Q: What is the target, and where does the binder sit?

A: It is an ArsR family transcriptional regulator from a Candidatus Aenigmatarchaeota archaeon, possibly a single domain of it. The site is mostly loops, with some helix and strand residues.

Q: Here is the target sequence: MLWDDVSFVLGSPLAKKILIVINESKEPIAPVQISKLTKIQRTNVSKKLIPLVEKKLVICVNPESRKWRFYEITPKGREVLEKLNRMQ

And here is the starting minibinder: DEEEEEELEELSEEERRAVFSRAVSIAEEVAEKYGVKNKKDVEKLIKYLRERYGPKLAKIIIRIILLMIEQ

Here is the predicted structure of the unmutated complex.
Amino acid sequence: MLWDDVSFVLGSPLAKKILIVINESKEPIAPVQISKLTKIQRTNVSKKLIPLVEKKLVICVNPESRKWRFYEITPKGREVLEKLNRMQ
Amino acid sequence: DEEEEEELEELSEEERRAVFSRAVSIAEEVAEKYGVKNKKDVEKLIKYLRERYGPKLAKIIIRIILLMIEQ
């Protein structure tokens, strides 16, 4: 389970960049902010957030909002990044 | 002891997220209702927001509104 998530992130450079930026944020972060920091198009950021949330590597802090959504990294997401760092 | 630490940490994180989630909802409503377009519009609302929501929640609301108008 955890290693499946490590493999997913390792195999997706965009997902890895997004997860790193979320991890480095001191507060919940929106897709537009992630897009600006990663230089990834906003629509692609939003698409990659879906599996990151499904795998519980990030969490949407305000899931009932219809307009602005903000994300935080989870302990599992931090663990995945730590494992990737050790592999390099 | 570990169960108590997990309950306290879980409760604290849920409360923090709930406060942030509420702040986002309020920021969306306020920005729409008052037609907030720029920093000067936000400045006019600071006293109202602090009085209505308290200084801690108002600070978060203002920060989110500022993010919204940068778009």

How do they meet?

A: The binder's first helix lies along the target stretch from Ile59 to Glu72, while its third helix reaches target Glu27, Val32, Gln33, Trp68 and Phe70. All structures and binding effects here are computed rather than measured, and may be mistaken.

Q: Call the best design so far the incumbent, and let each variant build on it. What do the binder replacements Glu28Gln, Arg63Leu and Gln71Arg do?

A: Predicted binding is much weaker. Originally, Glu28 hydrogen-bonds to target Ser65 and the Trp68 backbone, Arg63 pairs with target Glu27, and the terminal Gln71 rests against target Val32 and Trp68. The variant has no reliable placement, so lost charge pairing is only a possible cause.

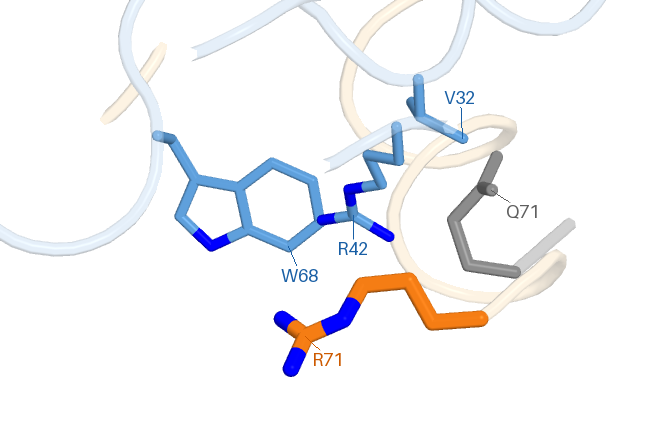
Gln71Arg, with the old side chain gray, the new one orange, and target Val32, Arg42 and Trp68 blue. In every panel, a dashed line is a polar contact in that particular model; a bond that most other predictions lack is treated as absent in the text.

Q: What about Glu32Leu, Arg63Ala and Ile64Leu?

A: They weaken predicted binding. Leu64 packs against target Phe70, which isoleucine only grazes, but the salt bridges from Glu32 to target Lys67 and from Arg63 to target Glu27 disappear. The added packing apparently cannot make up the difference.

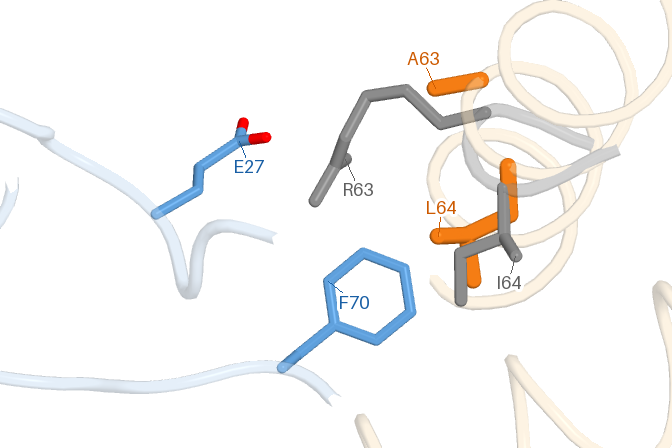
Ile64Leu and Arg63Ala beside target Glu27 and Phe70.

Q: And Ser21Pro with Leu67Val?

A: This variant is predicted to bind more weakly. Pro21 still meets target Asn62, while Val67 keeps target Gln33 but loses Trp68 and Phe70. New contacts form along the first helix, yet Arg16 loses its salt bridge to target Glu72. Proline, lacking a backbone hydrogen-bond donor, may distort that helix.

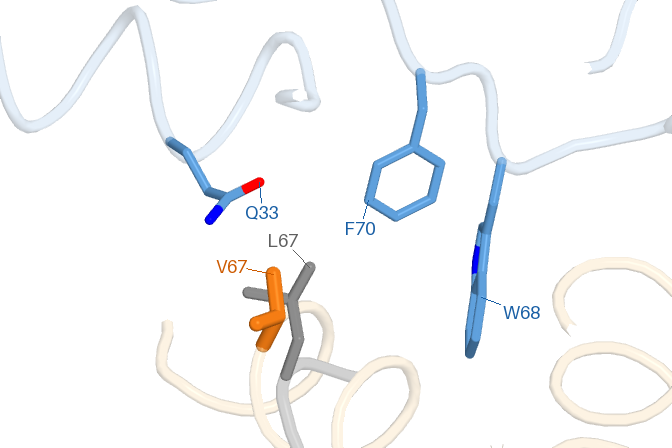
Leu67Val with target Gln33, Trp68 and Phe70.

Q: Suppose Leu67Val comes with Arg17Glu instead?

A: Then predicted binding is far weaker, and no dependable complex emerges. In the incumbent, Arg17 of the first helix lies against target Ile59 and Val61. Glutamate shortens that side chain and reverses its charge, which may be unwelcome near target Glu72.

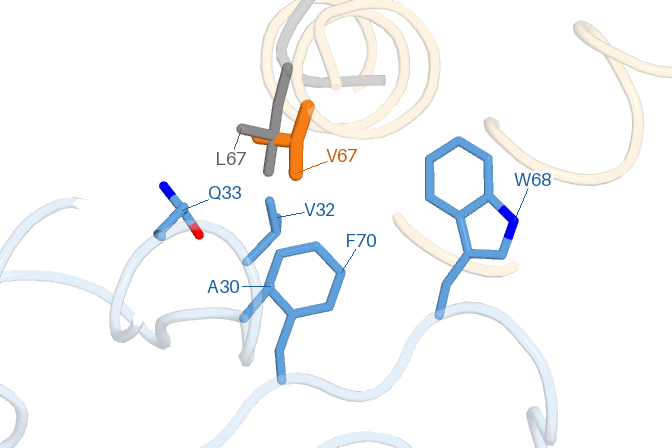
Leu67Val among target Ala30, Val32, Gln33, Trp68 and Phe70.

Q: How do Glu32Asp, Lys44Arg and Leu67Val fare?

A: Predicted binding is stronger, and this becomes the incumbent. Asp32 loses the bridge to target Lys67, and position 44, on the second helix, has no lasting contact either way. Val67 again keeps only target Gln33, but binder Ile64 now packs against target Trp68 and Phe70. The smaller valine may let the third helix settle differently, though it also appears in weaker variants and cannot take sole credit.

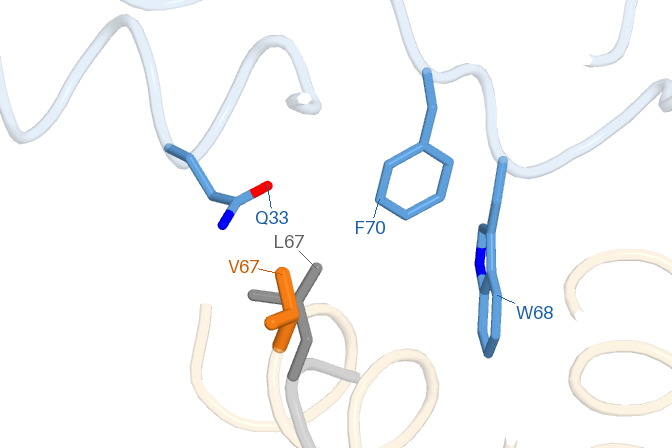
Leu67Val alongside target Gln33, Trp68 and Phe70.

Q: What follows from Arg17Leu, Ser25Asp and Met68Ile?

A: Much weaker predicted binding, with the binder's position uncertain. In the incumbent, Arg17 touches target Val61 and pairs with Glu72, Met68 lies against target Val32, Trp68 and Phe70, and Ser25 has no stable partner. Leucine cannot form the salt bridge, and branched isoleucine may fit less well than flexible methionine.

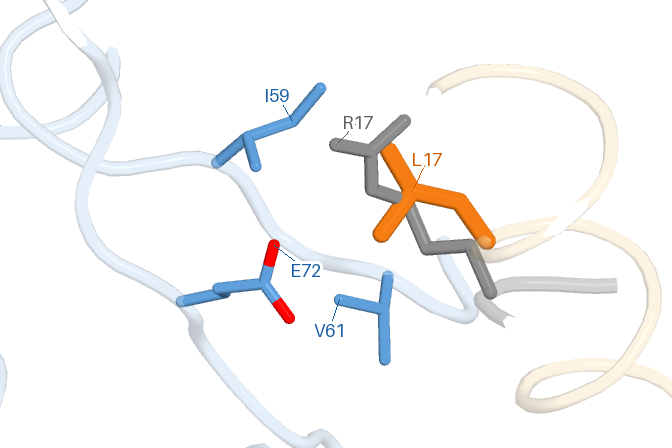
Arg17Leu with target Ile59, Val61 and Glu72.

Q: What about Glu10Lys and Met68Phe?

A: The pair strengthens predicted binding and is carried forward. Position 10 makes no persistent contact before or after. Phe68, on the third helix, keeps target Trp68 and Phe70 and meets Ala30 in place of Val32. An aromatic ring plausibly suits this aromatic patch, although the charge change at position 10 could contribute.

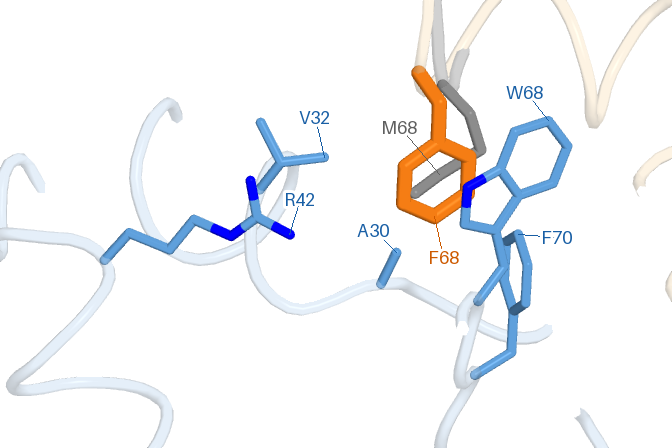
Met68Phe amid target Ala30, Val32, Arg42, Trp68 and Phe70.

Q: And Arg17Asn, Glu28Asp and Ile65Leu?

A: Binding is predicted to be far weaker, with no trustworthy arrangement to inspect. The incumbent's Glu28 hydrogen-bonds to target Ser65 and the backbone of Arg66, Lys67 and Trp68, and aspartate may be too short for that. Asn17 also gives up the charge that pairs with target Glu72, whereas Ile65 only brushes target Trp68 to begin with.

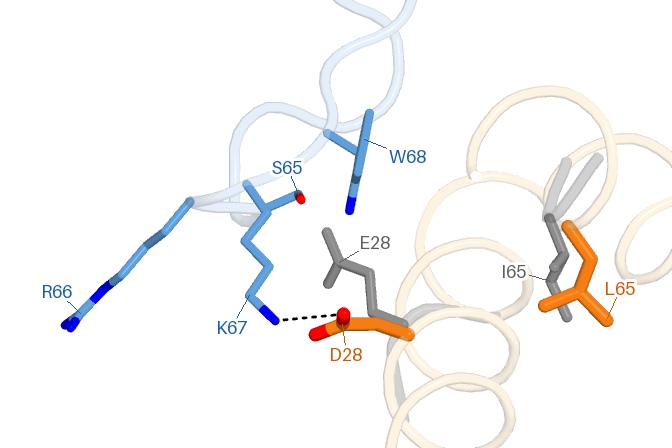
Glu28Asp and Ile65Leu by target Ser65, Arg66, Lys67 and Trp68.

Q: What happens with Arg17Phe, Ser21Lys and Glu28Tyr?

A: Predicted binding weakens sharply. Phe17 retains target Val61, Lys21 adds target Glu64, and Tyr28 still leans on target Lys67 and Trp68. However, the hydrogen bonds of Glu28 vanish, as do the bridges from Arg17 to target Glu72 and from Asp32 to target Lys67, both present in this incumbent. Packing seems a poor substitute for these polar links.

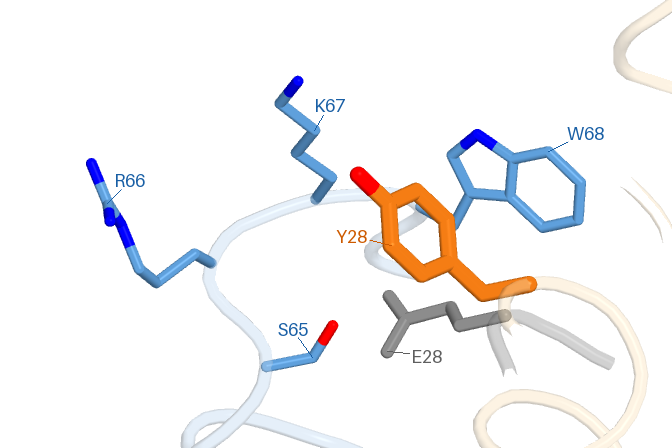
Glu28Tyr against the target loop from Ser65 to Trp68.

Q: How about Asp1Ser, Ser25Glu and Glu29Asp?

A: Stronger predicted binding makes this the new incumbent. None of the old residues holds a steady contact, nor does Ser1. Glu25 skims target Glu64 and Ser65, while Asp29 forms a salt bridge with target Arg66, to which binder Glu28 gains a backbone hydrogen bond. Engaging that arginine is a likely explanation.

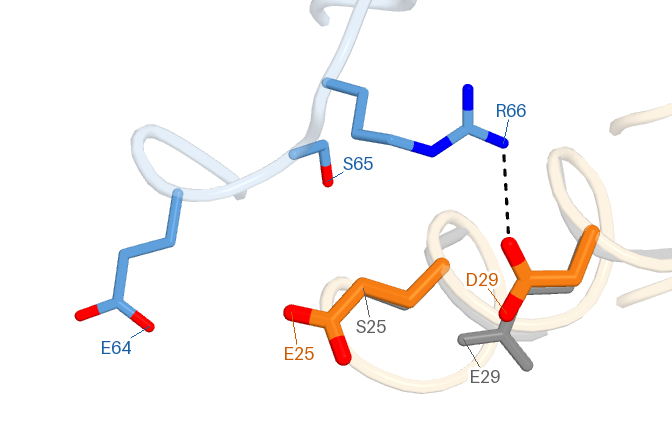
Ser25Glu and Glu29Asp near target Glu64, Ser65 and Arg66.

Q: What do Ser21Ala, Lys59Asn and Phe68Met do?

A: Predicted binding is about the same, so the incumbent stays. Ala21 touches target Asn62 as serine does, and position 59 has no regular partner. Met68 loses target Ala30 but keeps Val32, Trp68 and Phe70, while binder Gln71 picks up target Val32, perhaps compensating.

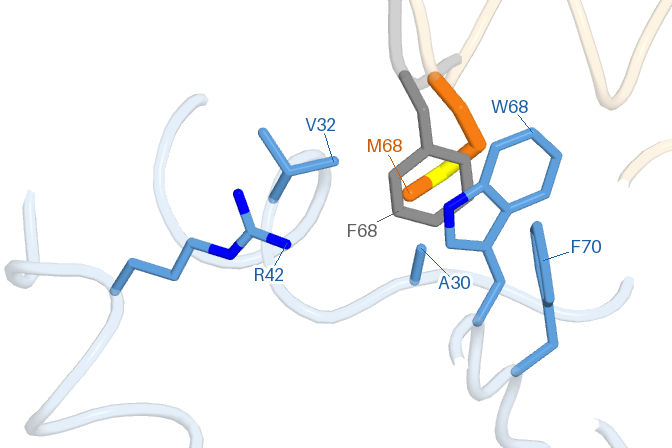
Phe68Met with target Ala30, Val32, Arg42, Trp68 and Phe70.

Q: And Arg16Tyr, Val24Asn and Asp32Tyr?

A: These leave predicted binding much weaker and the complex unresolved. In the incumbent, Arg16 pairs with target Glu72, Asp32 with target Arg66 and Lys67, and Val24 sits against target Asn62 and Phe70. Removing both charges and putting a polar amide beside that ring could each be costly.

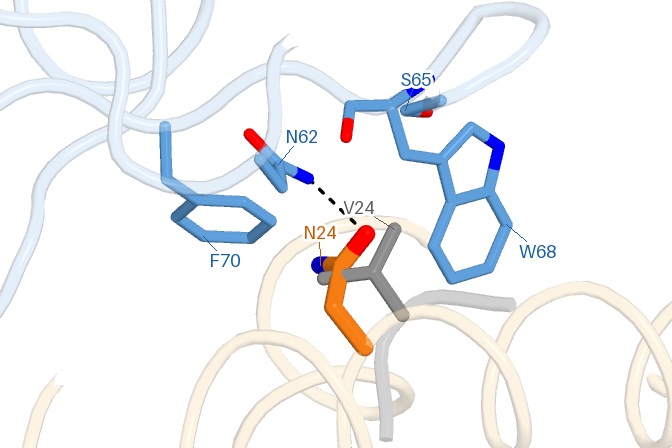
Val24Asn beside target Asn62, Ser65, Trp68 and Phe70.

Q: What comes of Arg17Ser, Phe20Ile and Ile64Met?

A: Far weaker binding is predicted, without a credible placement. The incumbent's Phe20 spans target Pro28, Val61 and Phe70, and its Ile64 meets target Trp68 and Phe70. The replacements may disturb that packing, and serine has neither the reach nor the charge of Arg17.

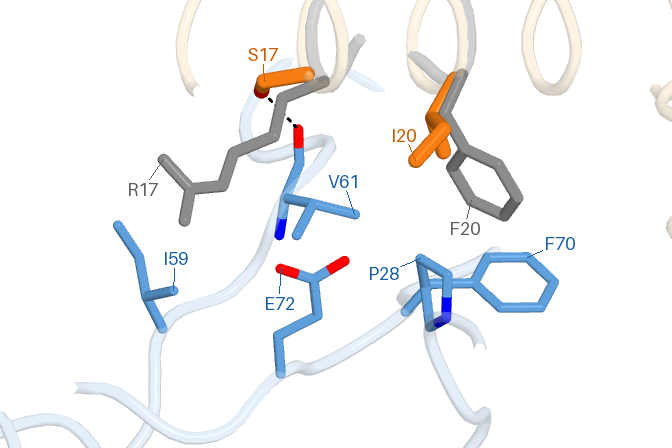
Phe20Ile and Arg17Ser with target Pro28, Ile59, Val61, Phe70 and Glu72.

Q: What about Ile46Ala with Phe68Met?

A: Predicted binding is essentially unchanged, and neither is kept. Position 46, on the second helix, has no sustained target contact. Met68 again gives up target Ala30 as Gln71 gains target Val32, suggesting that methionine covers enough of the patch.

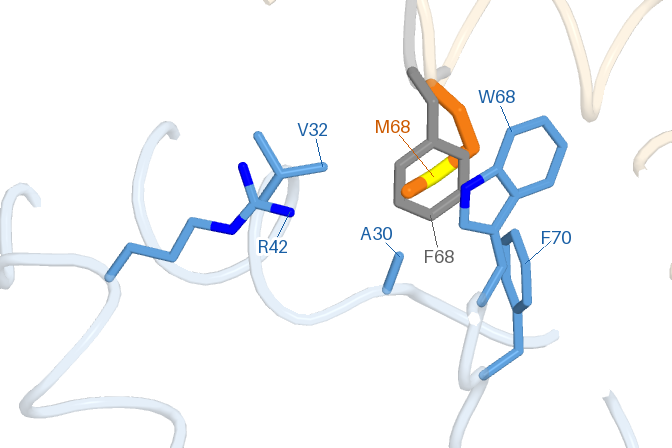
Phe68Met among target Ala30, Val32, Arg42, Trp68 and Phe70.

Q: How does a variant with Glu28Gln and Ile61Thr compare?

A: Its predicted binding is weaker. Gln28 hydrogen-bonds to target Ser65 and the backbone of Lys67 and Trp68, but loses glutamate's links to target Arg66, including a salt bridge. That suggests the charge matters. Position 61 has no steady target contact, though threonine could affect the binder's own fold.

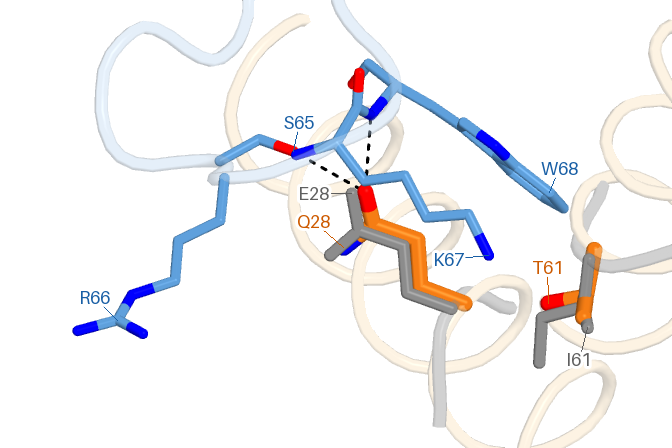
Glu28Gln and Ile61Thr with target Ser65, Arg66, Lys67 and Trp68.

Q: And Arg16Leu, Phe20Met and Arg63Gln?

A: Together they make predicted binding weaker. Met20 preserves phenylalanine's contacts with target Pro28, Val61 and Phe70, but Leu16 and Gln63 lose the bridges to target Glu72 and Glu27. Those losses may outweigh new packing of binder Val24 and Ala27 against target Trp68.

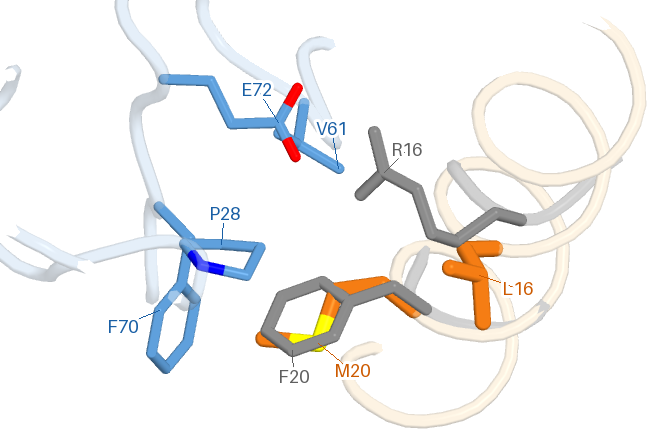
Phe20Met and Arg16Leu near target Pro28, Val61, Phe70 and Glu72.

Q: What does Leu8Lys do alongside Phe68Met?

A: Predicted binding holds roughly level, and the incumbent remains. Neither residue at position 8 engages the target consistently. Met68 keeps only target Trp68 and Phe70, perhaps offset by binder Gln71 meeting target Val32 and binder Glu70 gaining a backbone hydrogen bond with target Lys36.

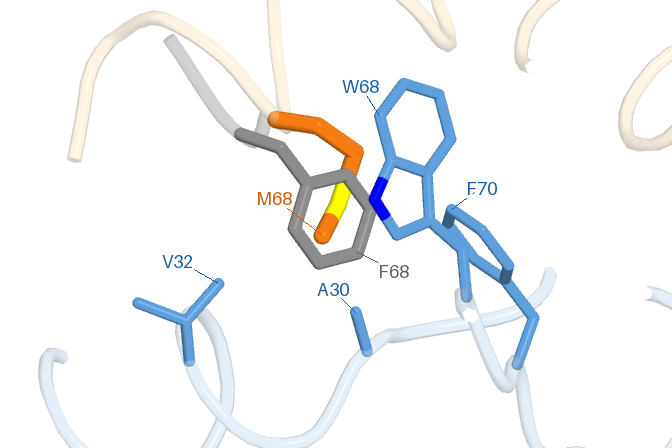
Phe68Met beside target Ala30, Val32, Trp68 and Phe70.

Q: What about Arg17Leu, Val24Tyr and Glu28Tyr?

A: Predicted binding becomes much weaker, and the binder has no convincing position. The charges that pair Arg17 with target Glu72 and Glu28 with target Arg66 are gone, and Tyr24 may crowd target Asn62 and Phe70 where valine fits.

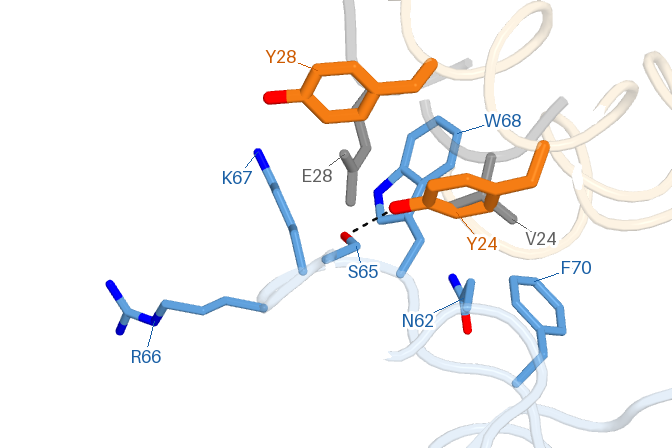
Val24Tyr and Glu28Tyr with target Asn62, Ser65 through Trp68, and Phe70.

Q: And Glu28Val, Asp29Arg and Ile64Leu?

A: The prediction is far weaker binding. Val28 loses the loop hydrogen bonds and scarcely reaches target Lys67. Binder positions 28, 29 and 32 all lose their bridges to target Arg66, and Leu64 keeps target Phe70 but not Trp68. Making this acidic patch more positive probably spoils its match to the basic loop.

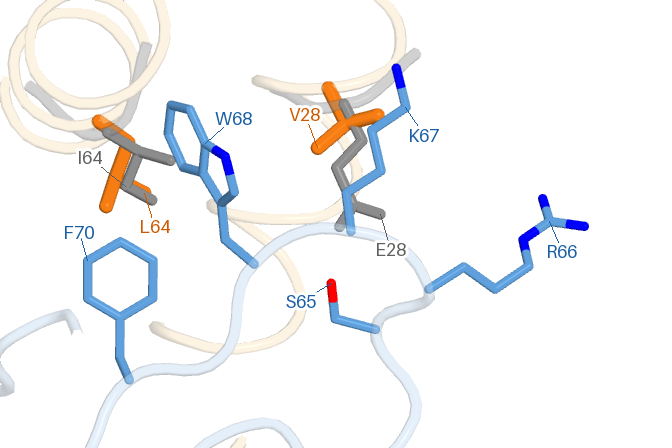
Glu28Val and Ile64Leu by target Ser65 through Trp68 and Phe70.

Q: Which design is best overall?

A: It carries Asp1Ser, Glu10Lys, Ser25Glu, Glu29Asp, Glu32Asp, Lys44Arg, Leu67Val and Met68Phe. Its predicted binding is far stronger than the starting design's, and its interface is modelled with confidence.

Its sequence is: SEEEEEELEKLSEEERRAVFSRAVEIAEDVADKYGVKNKKDVERLIKYLRERYGPKLAKIIIRIILVFIEQ

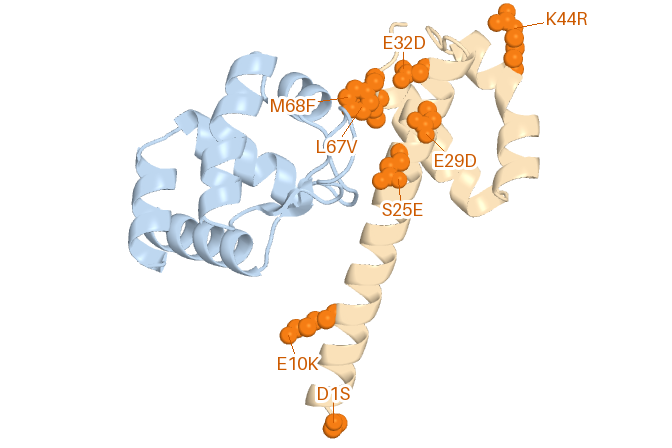
The whole final complex, with the target pale blue, the binder pale orange, and side chains that differ from the start as orange spheres.

Q: What does this target want from a binder?

A: The predictions favor hydrophobic packing flanked by matched charges, though replacements come in groups, so individual roles are inferred. On the first helix, they favor acidic Glu28, Asp29 and Asp32 facing the target's Arg66 and Lys67 loop, with Glu28 reaching its backbone. Arg16 and Arg17 pair with target Glu72, and on the third helix Arg63 pairs with target Glu27.

Between these, binder Phe20, Val24, Ile64 and Phe68 cover the target surface around Val61, Trp68 and Phe70, while binder Val67 meets target Gln33. Methionine at binder position 68 does about as well in later variants, and alanine appears tolerable at 21.

The predictions argue against removing the arginines' charges, shortening or neutralizing Glu28, putting polar or bulky residues at 24, and placing proline at 21. Every variant that replaces Arg17 or Glu28 has weaker predicted binding.